Researcher: The binder covers a helix and neighbouring strands and loops on a DUF6968 domain-containing protein from Pseudomonadota.

The target is: MSTEQDDFQVSLERRLKVQRNPDSIVDIIIQIGYPKWTEPDIEARCPVAIRGDLGRVSDIAGIDPIDAMKNALTFVETYLKQKDSQTKVLWPDGESYF

The starting nanobody, numbered sequentially along its chain, is: QVQLVESGGGLVQAGASLRLSCAASGSIFSGYLIYSGWYRQAPGKQRELVAAIRISDGIANYADSVKGRFTISRDRAKNMVYLQMNSLKPEDTAVYYCNFKSYRGGEFEESWGQGTQVTVSS

Co-folded model of the target and the binder:
């Protein structure tokens, strides 16, 4: 279960499950916000949360809004791969995510 | 943990050049999503970002106040980020801080140096 909702406007969302052991499966929700310039023409940021797990993270930086969104997606993919190596990341129907 | 050390500051006359260096400890450039920048803070003013660089390919952006005069660069092999400051003006007087933003172990981290003083006399 997510610990924070609506602390940023969500642009993209994906619902997943994490199986910590055969008897423990929990829901997580990947949320990506809207990337925005935070320093005009210098730096952008994109909000990210993994609800039910890591929670809200510091906004992901990029050289422009598109780069910040790309970095946000890369962060999520890298984190899920690392988590899958320790536990099992699943689609909602129980199929392996990776 | 990333440790950052700035150097190259000093007292110069208007029109002079300085090159600031930022040495990062460890294998910071072996990670991903690595962005660096130089900030400055004059007495009584808020800290401002003057230059930023994407470490992977060296693409850089600059504040309007320094465009054409300052150049940010990096050396991935030496774990260094530089700020070449040309045509310095008294308005550039500030403490300059290098900054790194990186991903490590499931965390997106931001690290700061202790700063180096740049003073430009008129």
């Amino acid at each position: 279960m997510s610990t924070e909702q609506d602390d940023f406007q969500v642009s993209l969302e994906r619902r997943l499950k994490v199986q910590r052991n055969p008897d423990s499966i929990v829901d997580i929700i990947i949320q990506i916000g809207y990337p925005k310039w935070t320093e005009p023409d210098i730096e952008a940021r994109c909000p990210v949360a993994i609800r039910g797990d890591l929670g809200r993270v510091s906004d992901i930086a990029g050289i422009d809004p598109i780069d910040a969104m790309k970095n946000a997606l890369t962060f999520v993919e890298t984190y899920l791969k690392q988590k899958d190596s320790q536990t099992k990341v699943l689609w909602p129907d129980g199929e392996s995510y990776f | 943990q990333v440790q950052l050390v700035e150097s190259g500051g000093g007292l110069v006359q208007a029109g002079a050049s300085l090159r600031l260096s930022c040495a990062a400890s460890g294998s910071i450039f072996s990670g991903y999503l690595i962005y660096s920048g130089w900030y400055r803070q004059a007495p009584g003013k808020q800290r401002e970002l003057v230059a930023a660089i994407r470490i992977s390919d060296g693409i850089a952006n600059y504040a309007d106040s320094v465009k054409g005069r300052f150049t940010i660069s990096r050396d991935r092999a030496k774990n260094m980020v530089y700020l070449q400051m040309n045509s310095l003006k008294p308005e550039d007087t500030a403490v300059y801080y290098c900054n790194f933003k990186s991903y490590r172990g499931g965390e997106f981290e931001e690290s700061w140096g202790q700063g180096t003083q740049v003073t430009v006399s008129s």

Modeller: All structures and binding outcomes here are computed predictions, not assay measurements. Each mutant is compared with the parent sequence, the best design so far.

Researcher: Take Asn61Phe with Gly106Leu. The binder's Asn61, in CDR2, hydrogen-bonds to the backbone of target Ile42 and Ile63; Gly106, in CDR3, grazes the target helix.

Modeller: Predicted affinity falls sharply, and no reliable pose emerges. Phenylalanine cannot make asparagine's side-chain hydrogen bonds, though either swap could be responsible.

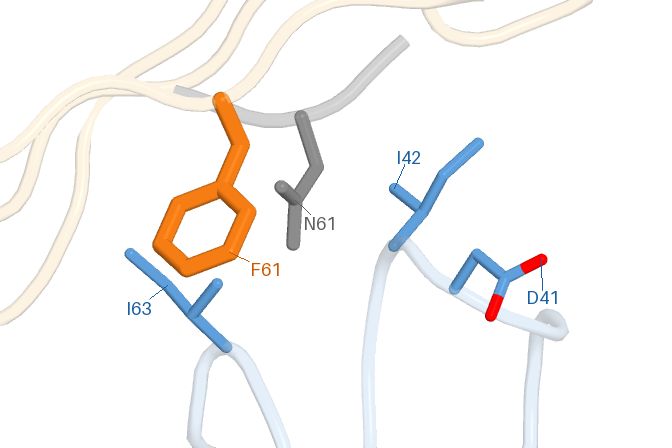
Asn61Phe beside target Asp41, Ile42 and Ile63, with the old side chain gray, the new one orange and target residues blue. These views use one predicted model apiece and draw its polar contacts as dashes; only those that persist from model to model count as bonds in the text.

Researcher: What about Asn61Trp with Ala52Met? Ala52, also in CDR2, lightly touches the same target isoleucines.

Modeller: This mutant is far less likely to bind, by the model, and its placement is uncertain. Two enlarged side chains may crowd that spot.

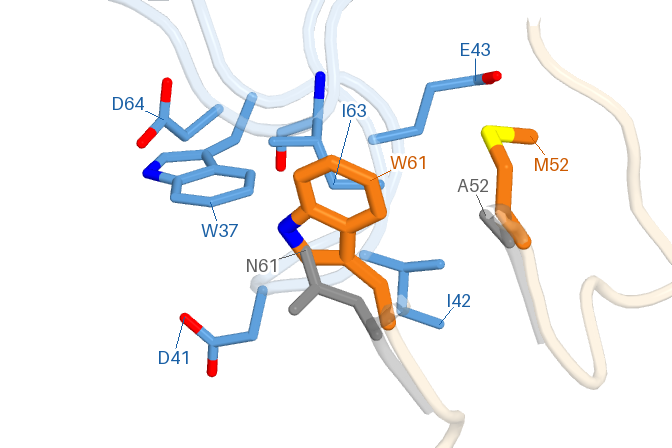
Asn61Trp and Ala52Met, laid onto the parent's pose, near target Trp37, Ile42 and Ile63.

Researcher: And Tyr35Ile with Phe108Tyr? Tyr35, in CDR1, lies against target Gly62 and Ile63 and hydrogen-bonds to Asp67 and Asn71. Phe108, in CDR3, brushes target Ser58 and Asp59.

Modeller: The modelled interaction gets much stronger, so this becomes the parent sequence. Ile35 covers the target strand from Ala61 to Ile63, while Tyr108 rests on target Ser58 and Ile60 and hydrogen-bonds to Ala61's backbone. The binder's Ile34 now meets target Asn71, and its Glu110 forms a salt bridge with Arg45. A closer fit along the strand may outweigh Tyr35's lost bonds.

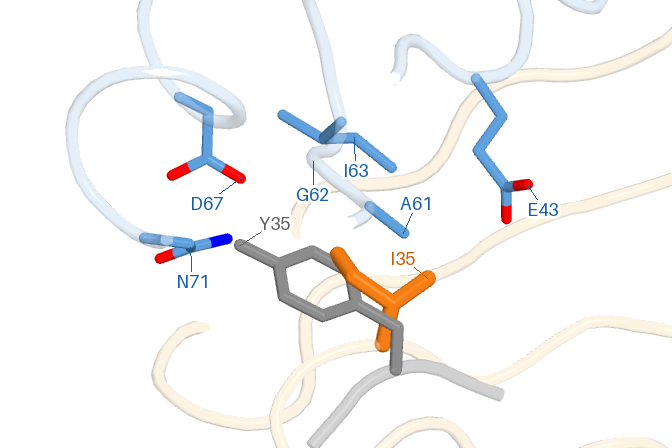
Tyr35Ile near target Ala61, Gly62, Ile63, Asp67 and Asn71.

Researcher: How about Ile34Pro with Gly106Phe? Ile34, in CDR1, leans on target Asn71, and Gly106 skims Tyr79 and Gln82.

Modeller: It is predicted to bind worse. Phe106 packs against those last two, but Pro34 has no lasting contact, and Ile35 loses target Ile63. Proline may distort CDR1.

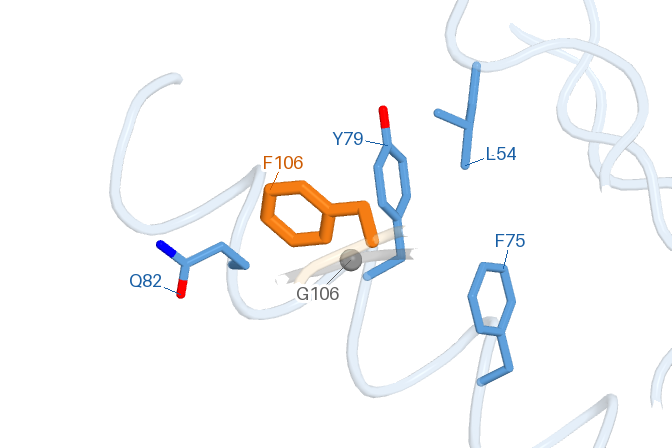
Gly106Phe beside target Leu54, Phe75, Tyr79 and Gln82.

Researcher: Consider Tyr103Ser with Tyr108Asn. Tyr103, in CDR3, touches target Thr74 and Phe75 and bonds to Asn71's backbone; Tyr108 bonds to Ala61's.

Modeller: Predicted affinity holds about level, and the parent sequence stays. Ser103 makes little contact, but Asn108 hydrogen-bonds to the backbone of target Ser58 and Asp59, perhaps compensating.

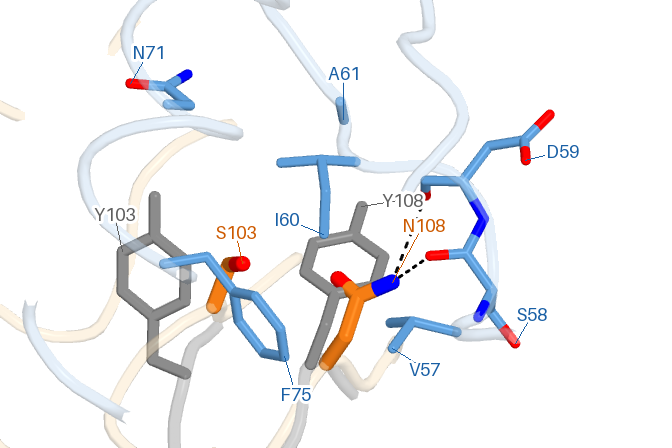
Tyr108Asn and Tyr103Ser near target Ser58, Asp59, Asn71 and Phe75.

Researcher: What of Ile35Trp with Ile53Ala? Ile35 covers the target strand, and Ile53, in CDR2, only just reaches target Ile63.

Modeller: The modelled interaction gets far weaker. Trp35 hydrogen-bonds to target Glu43 and Ala53 loses contact. The pose shifts, pulling Ile34 off target Asn71, possibly to accommodate the large ring.

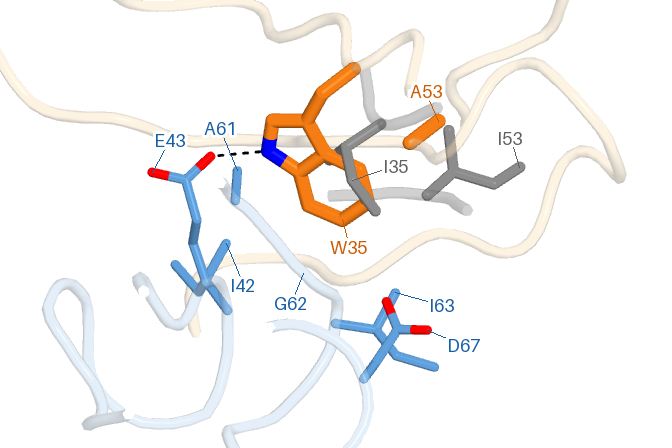
Ile35Trp and Ile53Ala near target Glu43, Gly62 and Ile63.

Researcher: Take Ile59Thr with Glu107Leu. Ile59, in CDR2, grazes target Ile63, and Glu107, in CDR3, grazes target Phe75.

Modeller: Predicted affinity rises, and both swaps enter the parent sequence. Thr59 settles against target Ile63, and Leu107 against Leu54 and Tyr79, a hydrophobic patch that plausibly suits leucine better than a charge. The backbones of binder Gly105 and Gly106 also gain hydrogen bonds to target Gln82.

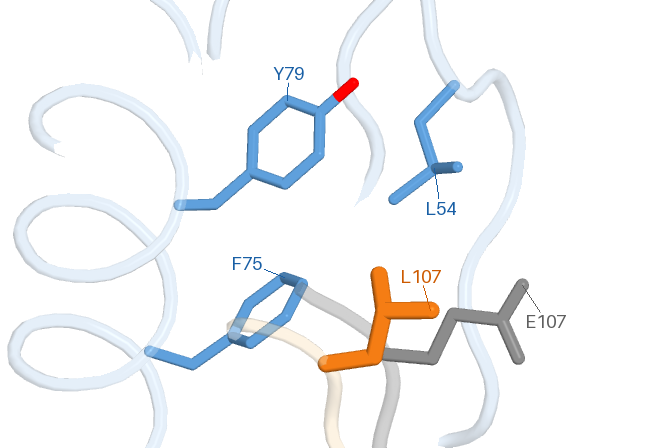
Glu107Leu beside target Leu54, Phe75 and Tyr79.

Researcher: And Ile34Gly with Tyr108Phe? Ile34 touches target Asn71; Tyr108 now touches Ser58, Ile60 and Phe75, besides bonding to Ala61.

Modeller: This one is less likely to bind, by the model. Gly34 loses its contact, Phe108 lacks the hydroxyl for the Ala61 bond, and both bonds to target Gln82 disappear. Either swap may loosen the fit.

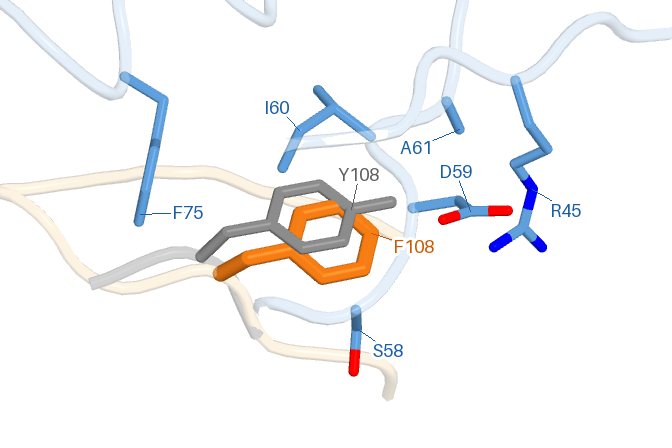
Tyr108Phe near target Ser58, Ile60, Ala61 and Phe75.

Researcher: Suppose Tyr108Phe comes with Ile35Met instead, changing two residues that touch target Ala61.

Modeller: The modelled interaction weakens. Met35 trades target Ala61 for Glu43, Phe108 packs without a hydrogen bond, and Leu107 leaves target Tyr79. The missing hydroxyl is a recurring suspect, though never isolated.

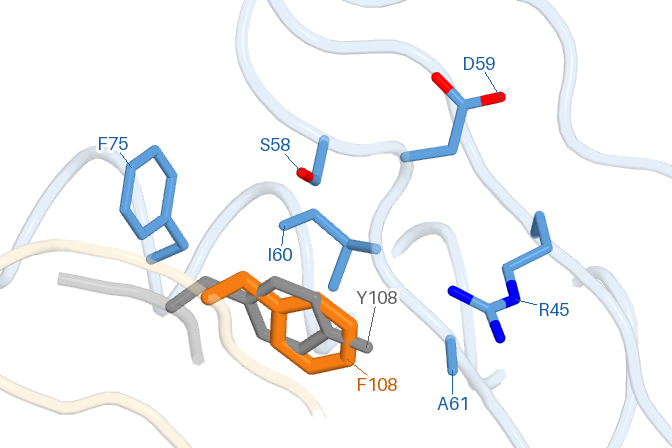
Tyr108Phe near target Arg45, Ile60 and Ala61.

Researcher: What about Ile28Val with Ile34Leu, both in CDR1? Ile28 has no persistent contact, while Ile34 meets target Asn71.

Modeller: It is predicted to bind about as well, leaving the parent sequence in place. Val28 stays clear and Leu34 keeps the contact, so a similar aliphatic side chain seems sufficient.

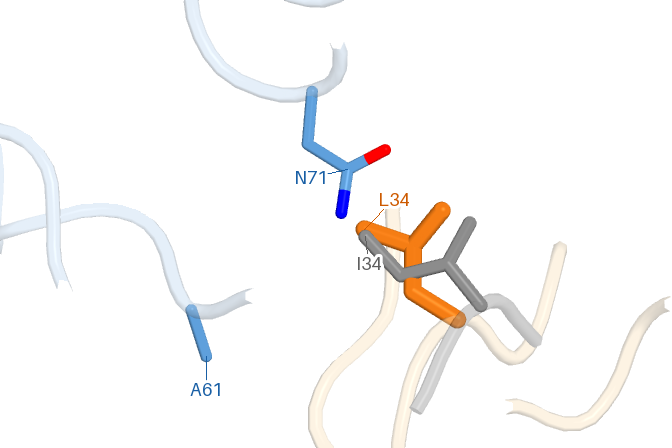
Ile34Leu beside target Ala61 and Asn71.

Researcher: How does Tyr108Phe fare with Glu110Asp? Tyr108 bonds to target Ala61, and Glu110, in CDR3, pairs with target Arg45.

Modeller: Predicted affinity drops steeply. Phe108 retains only target Ser58, and Asp110 loses the salt bridge, probably because it is one carbon shorter. Removing both polar links may unseat CDR3.

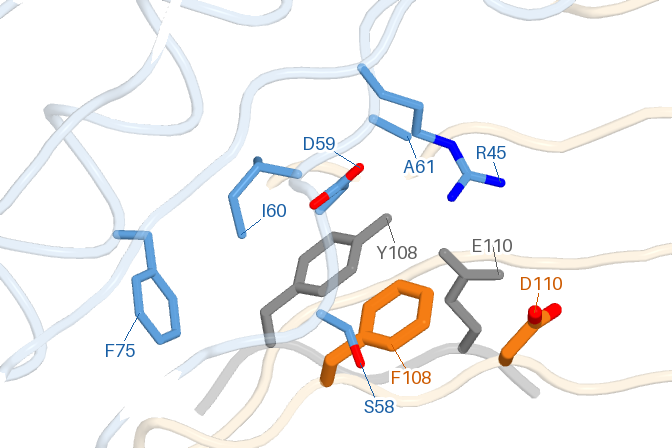
Tyr108Phe and Glu110Asp near target Arg45, Ser58 and Ala61.

Researcher: Consider Ile35Gln with Asn61Leu. Ile35 lies along the target strand, and Asn61 bonds to the backbone of target Ile42 and Ile63.

Modeller: The pair is predicted to bind worse. Gln35 bonds to target Glu43 and Ile63's backbone but packs only against Gly62. Leu61 touches both isoleucines without hydrogen bonds, suggesting that similar size cannot replace the amide.

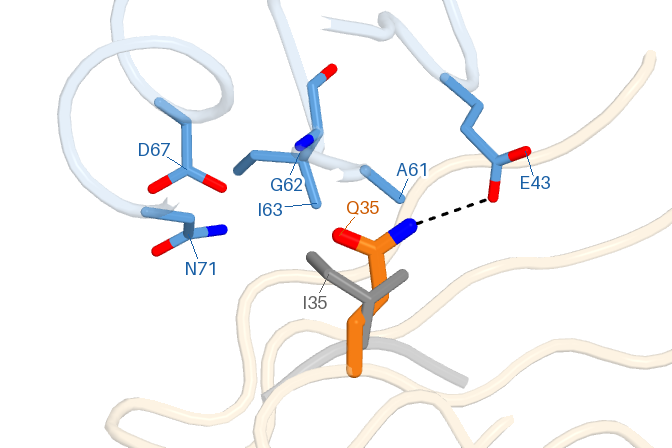
Ile35Gln near target Glu43, Gly62 and Ile63.

Researcher: And Asn61Asp with Gly105Ser? Asn61 also touches target Asp41, and Gly105, in CDR3, bonds through its backbone to target Gln82.

Modeller: Binding becomes much less likely, by the model, with no dependable pose. Aspartate cannot donate a side-chain hydrogen bond and may repel target Asp41; serine could also strain the loop.

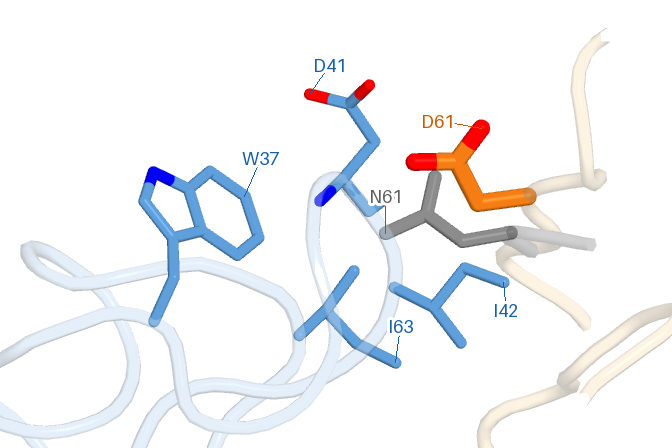
Asn61Asp near target Trp37, Asp41, Ile42 and Ile63.

Researcher: Take Ile35Leu with Tyr103Asp. Ile35 spans target Ala61 to Ile63, and Tyr103 touches Asn71, Thr74 and Phe75.

Modeller: The modelled interaction is essentially unchanged, so the parent sequence stands. Leu35 preserves the strand contacts and adds target Glu43, while Asp103 keeps only Phe75. Position 103 appears tolerant.

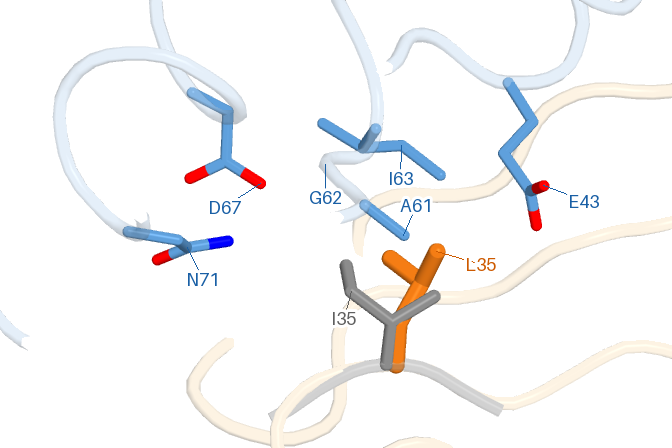
Ile35Leu near target Glu43, Ala61, Gly62 and Ile63.

Researcher: What of Tyr103Phe with Tyr108Asp? The tyrosines bond to the backbone of target Asn71 and Ala61, respectively.

Modeller: Predicted affinity falls. Phe103 still touches target Asn71 and Thr74, but Asp108 loses all stable contact and the Gln82 bonds go. Since asparagine was tolerated at 108, a negative charge near target Asp59 may be the problem.

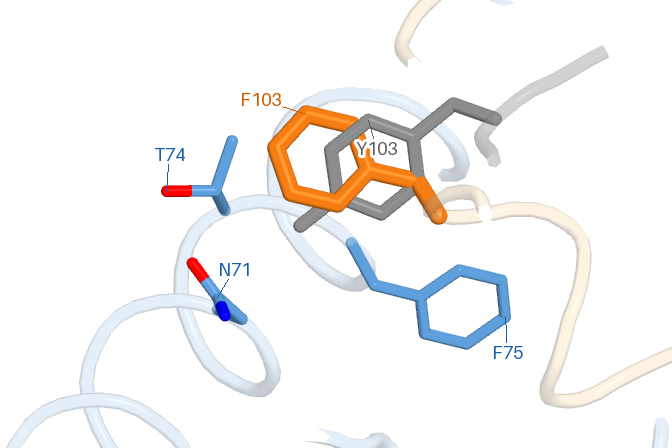
Tyr103Phe beside target Asn71, Thr74 and Phe75.

Researcher: And Tyr103Phe with Ser102Tyr? Tyr103 rests on the target helix, while its neighbour Ser102 makes no lasting contact.

Modeller: This mutant is predicted to bind better and becomes the parent sequence. Phe103 keeps target Thr74 and Phe75 but loses the hydrogen bond, and Tyr102 has no steady partner. The contacts don't explain the gain.

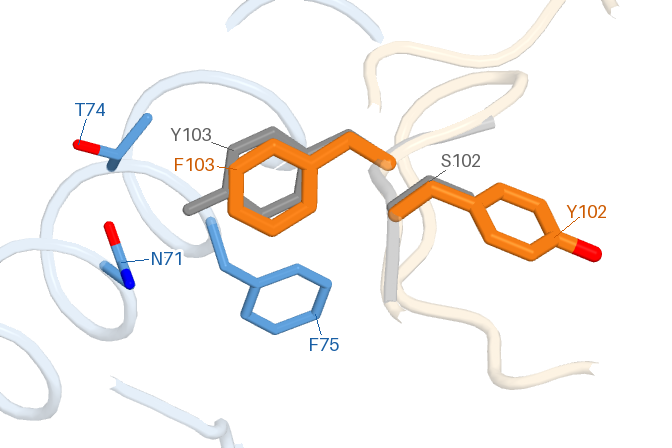
Tyr103Phe and Ser102Tyr near target Asn71, Thr74 and Phe75.

Researcher: Which design is best overall?

Modeller: That last one, carrying Tyr35Ile, Ile59Thr, Ser102Tyr, Tyr103Phe, Glu107Leu and Phe108Tyr. It is predicted to bind far better than the start, with a confidently modelled interface.

Its sequence is: QVQLVESGGGLVQAGASLRLSCAASGSIFSGYLIISGWYRQAPGKQRELVAAIRISDGTANYADSVKGRFTISRDRAKNMVYLQMNSLKPEDTAVYYCNFKYFRGGLYEESWGQGTQVTVSS

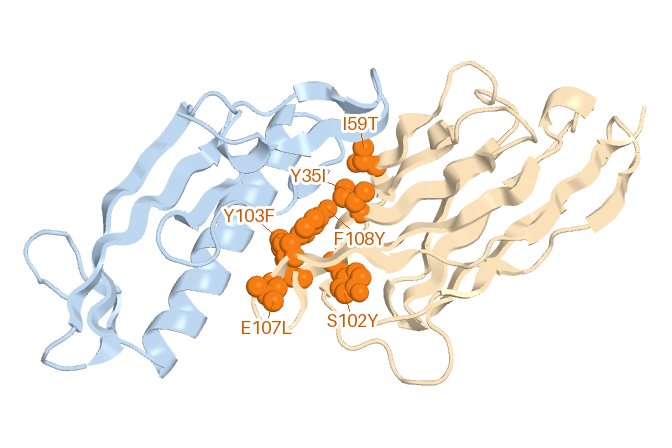
The whole final complex, with the target pale blue, the binder pale orange and side chains that differ from the start as orange spheres.

Researcher: So what does this target want from a binder?

Modeller: The swaps came in pairs, so individual roles are inferred. The predictions favor isoleucine or leucine at binder positions 34 and 35, against target Asn71 and the Ala61 to Ile63 strand. They favor Asn61 for bonding to the target backbone, and a neutral hydrogen-bonding residue at 108, tyrosine or asparagine. Leu107 suits target Leu54 and Tyr79, Phe103 rests on the helix though that position is forgiving, and glycines at 105 and 106 bond to target Gln82.

Around these, the binder's Leu49 and Thr59 add packing, and its Arg54, Lys101 and Glu110 form salt bridges with target Asp67, Glu43 and Arg45, respectively. The predictions argue against replacing Asn61, and against proline or glycine at 34, tryptophan at 35, phenylalanine or aspartate at 108, and a shorter acid at 110.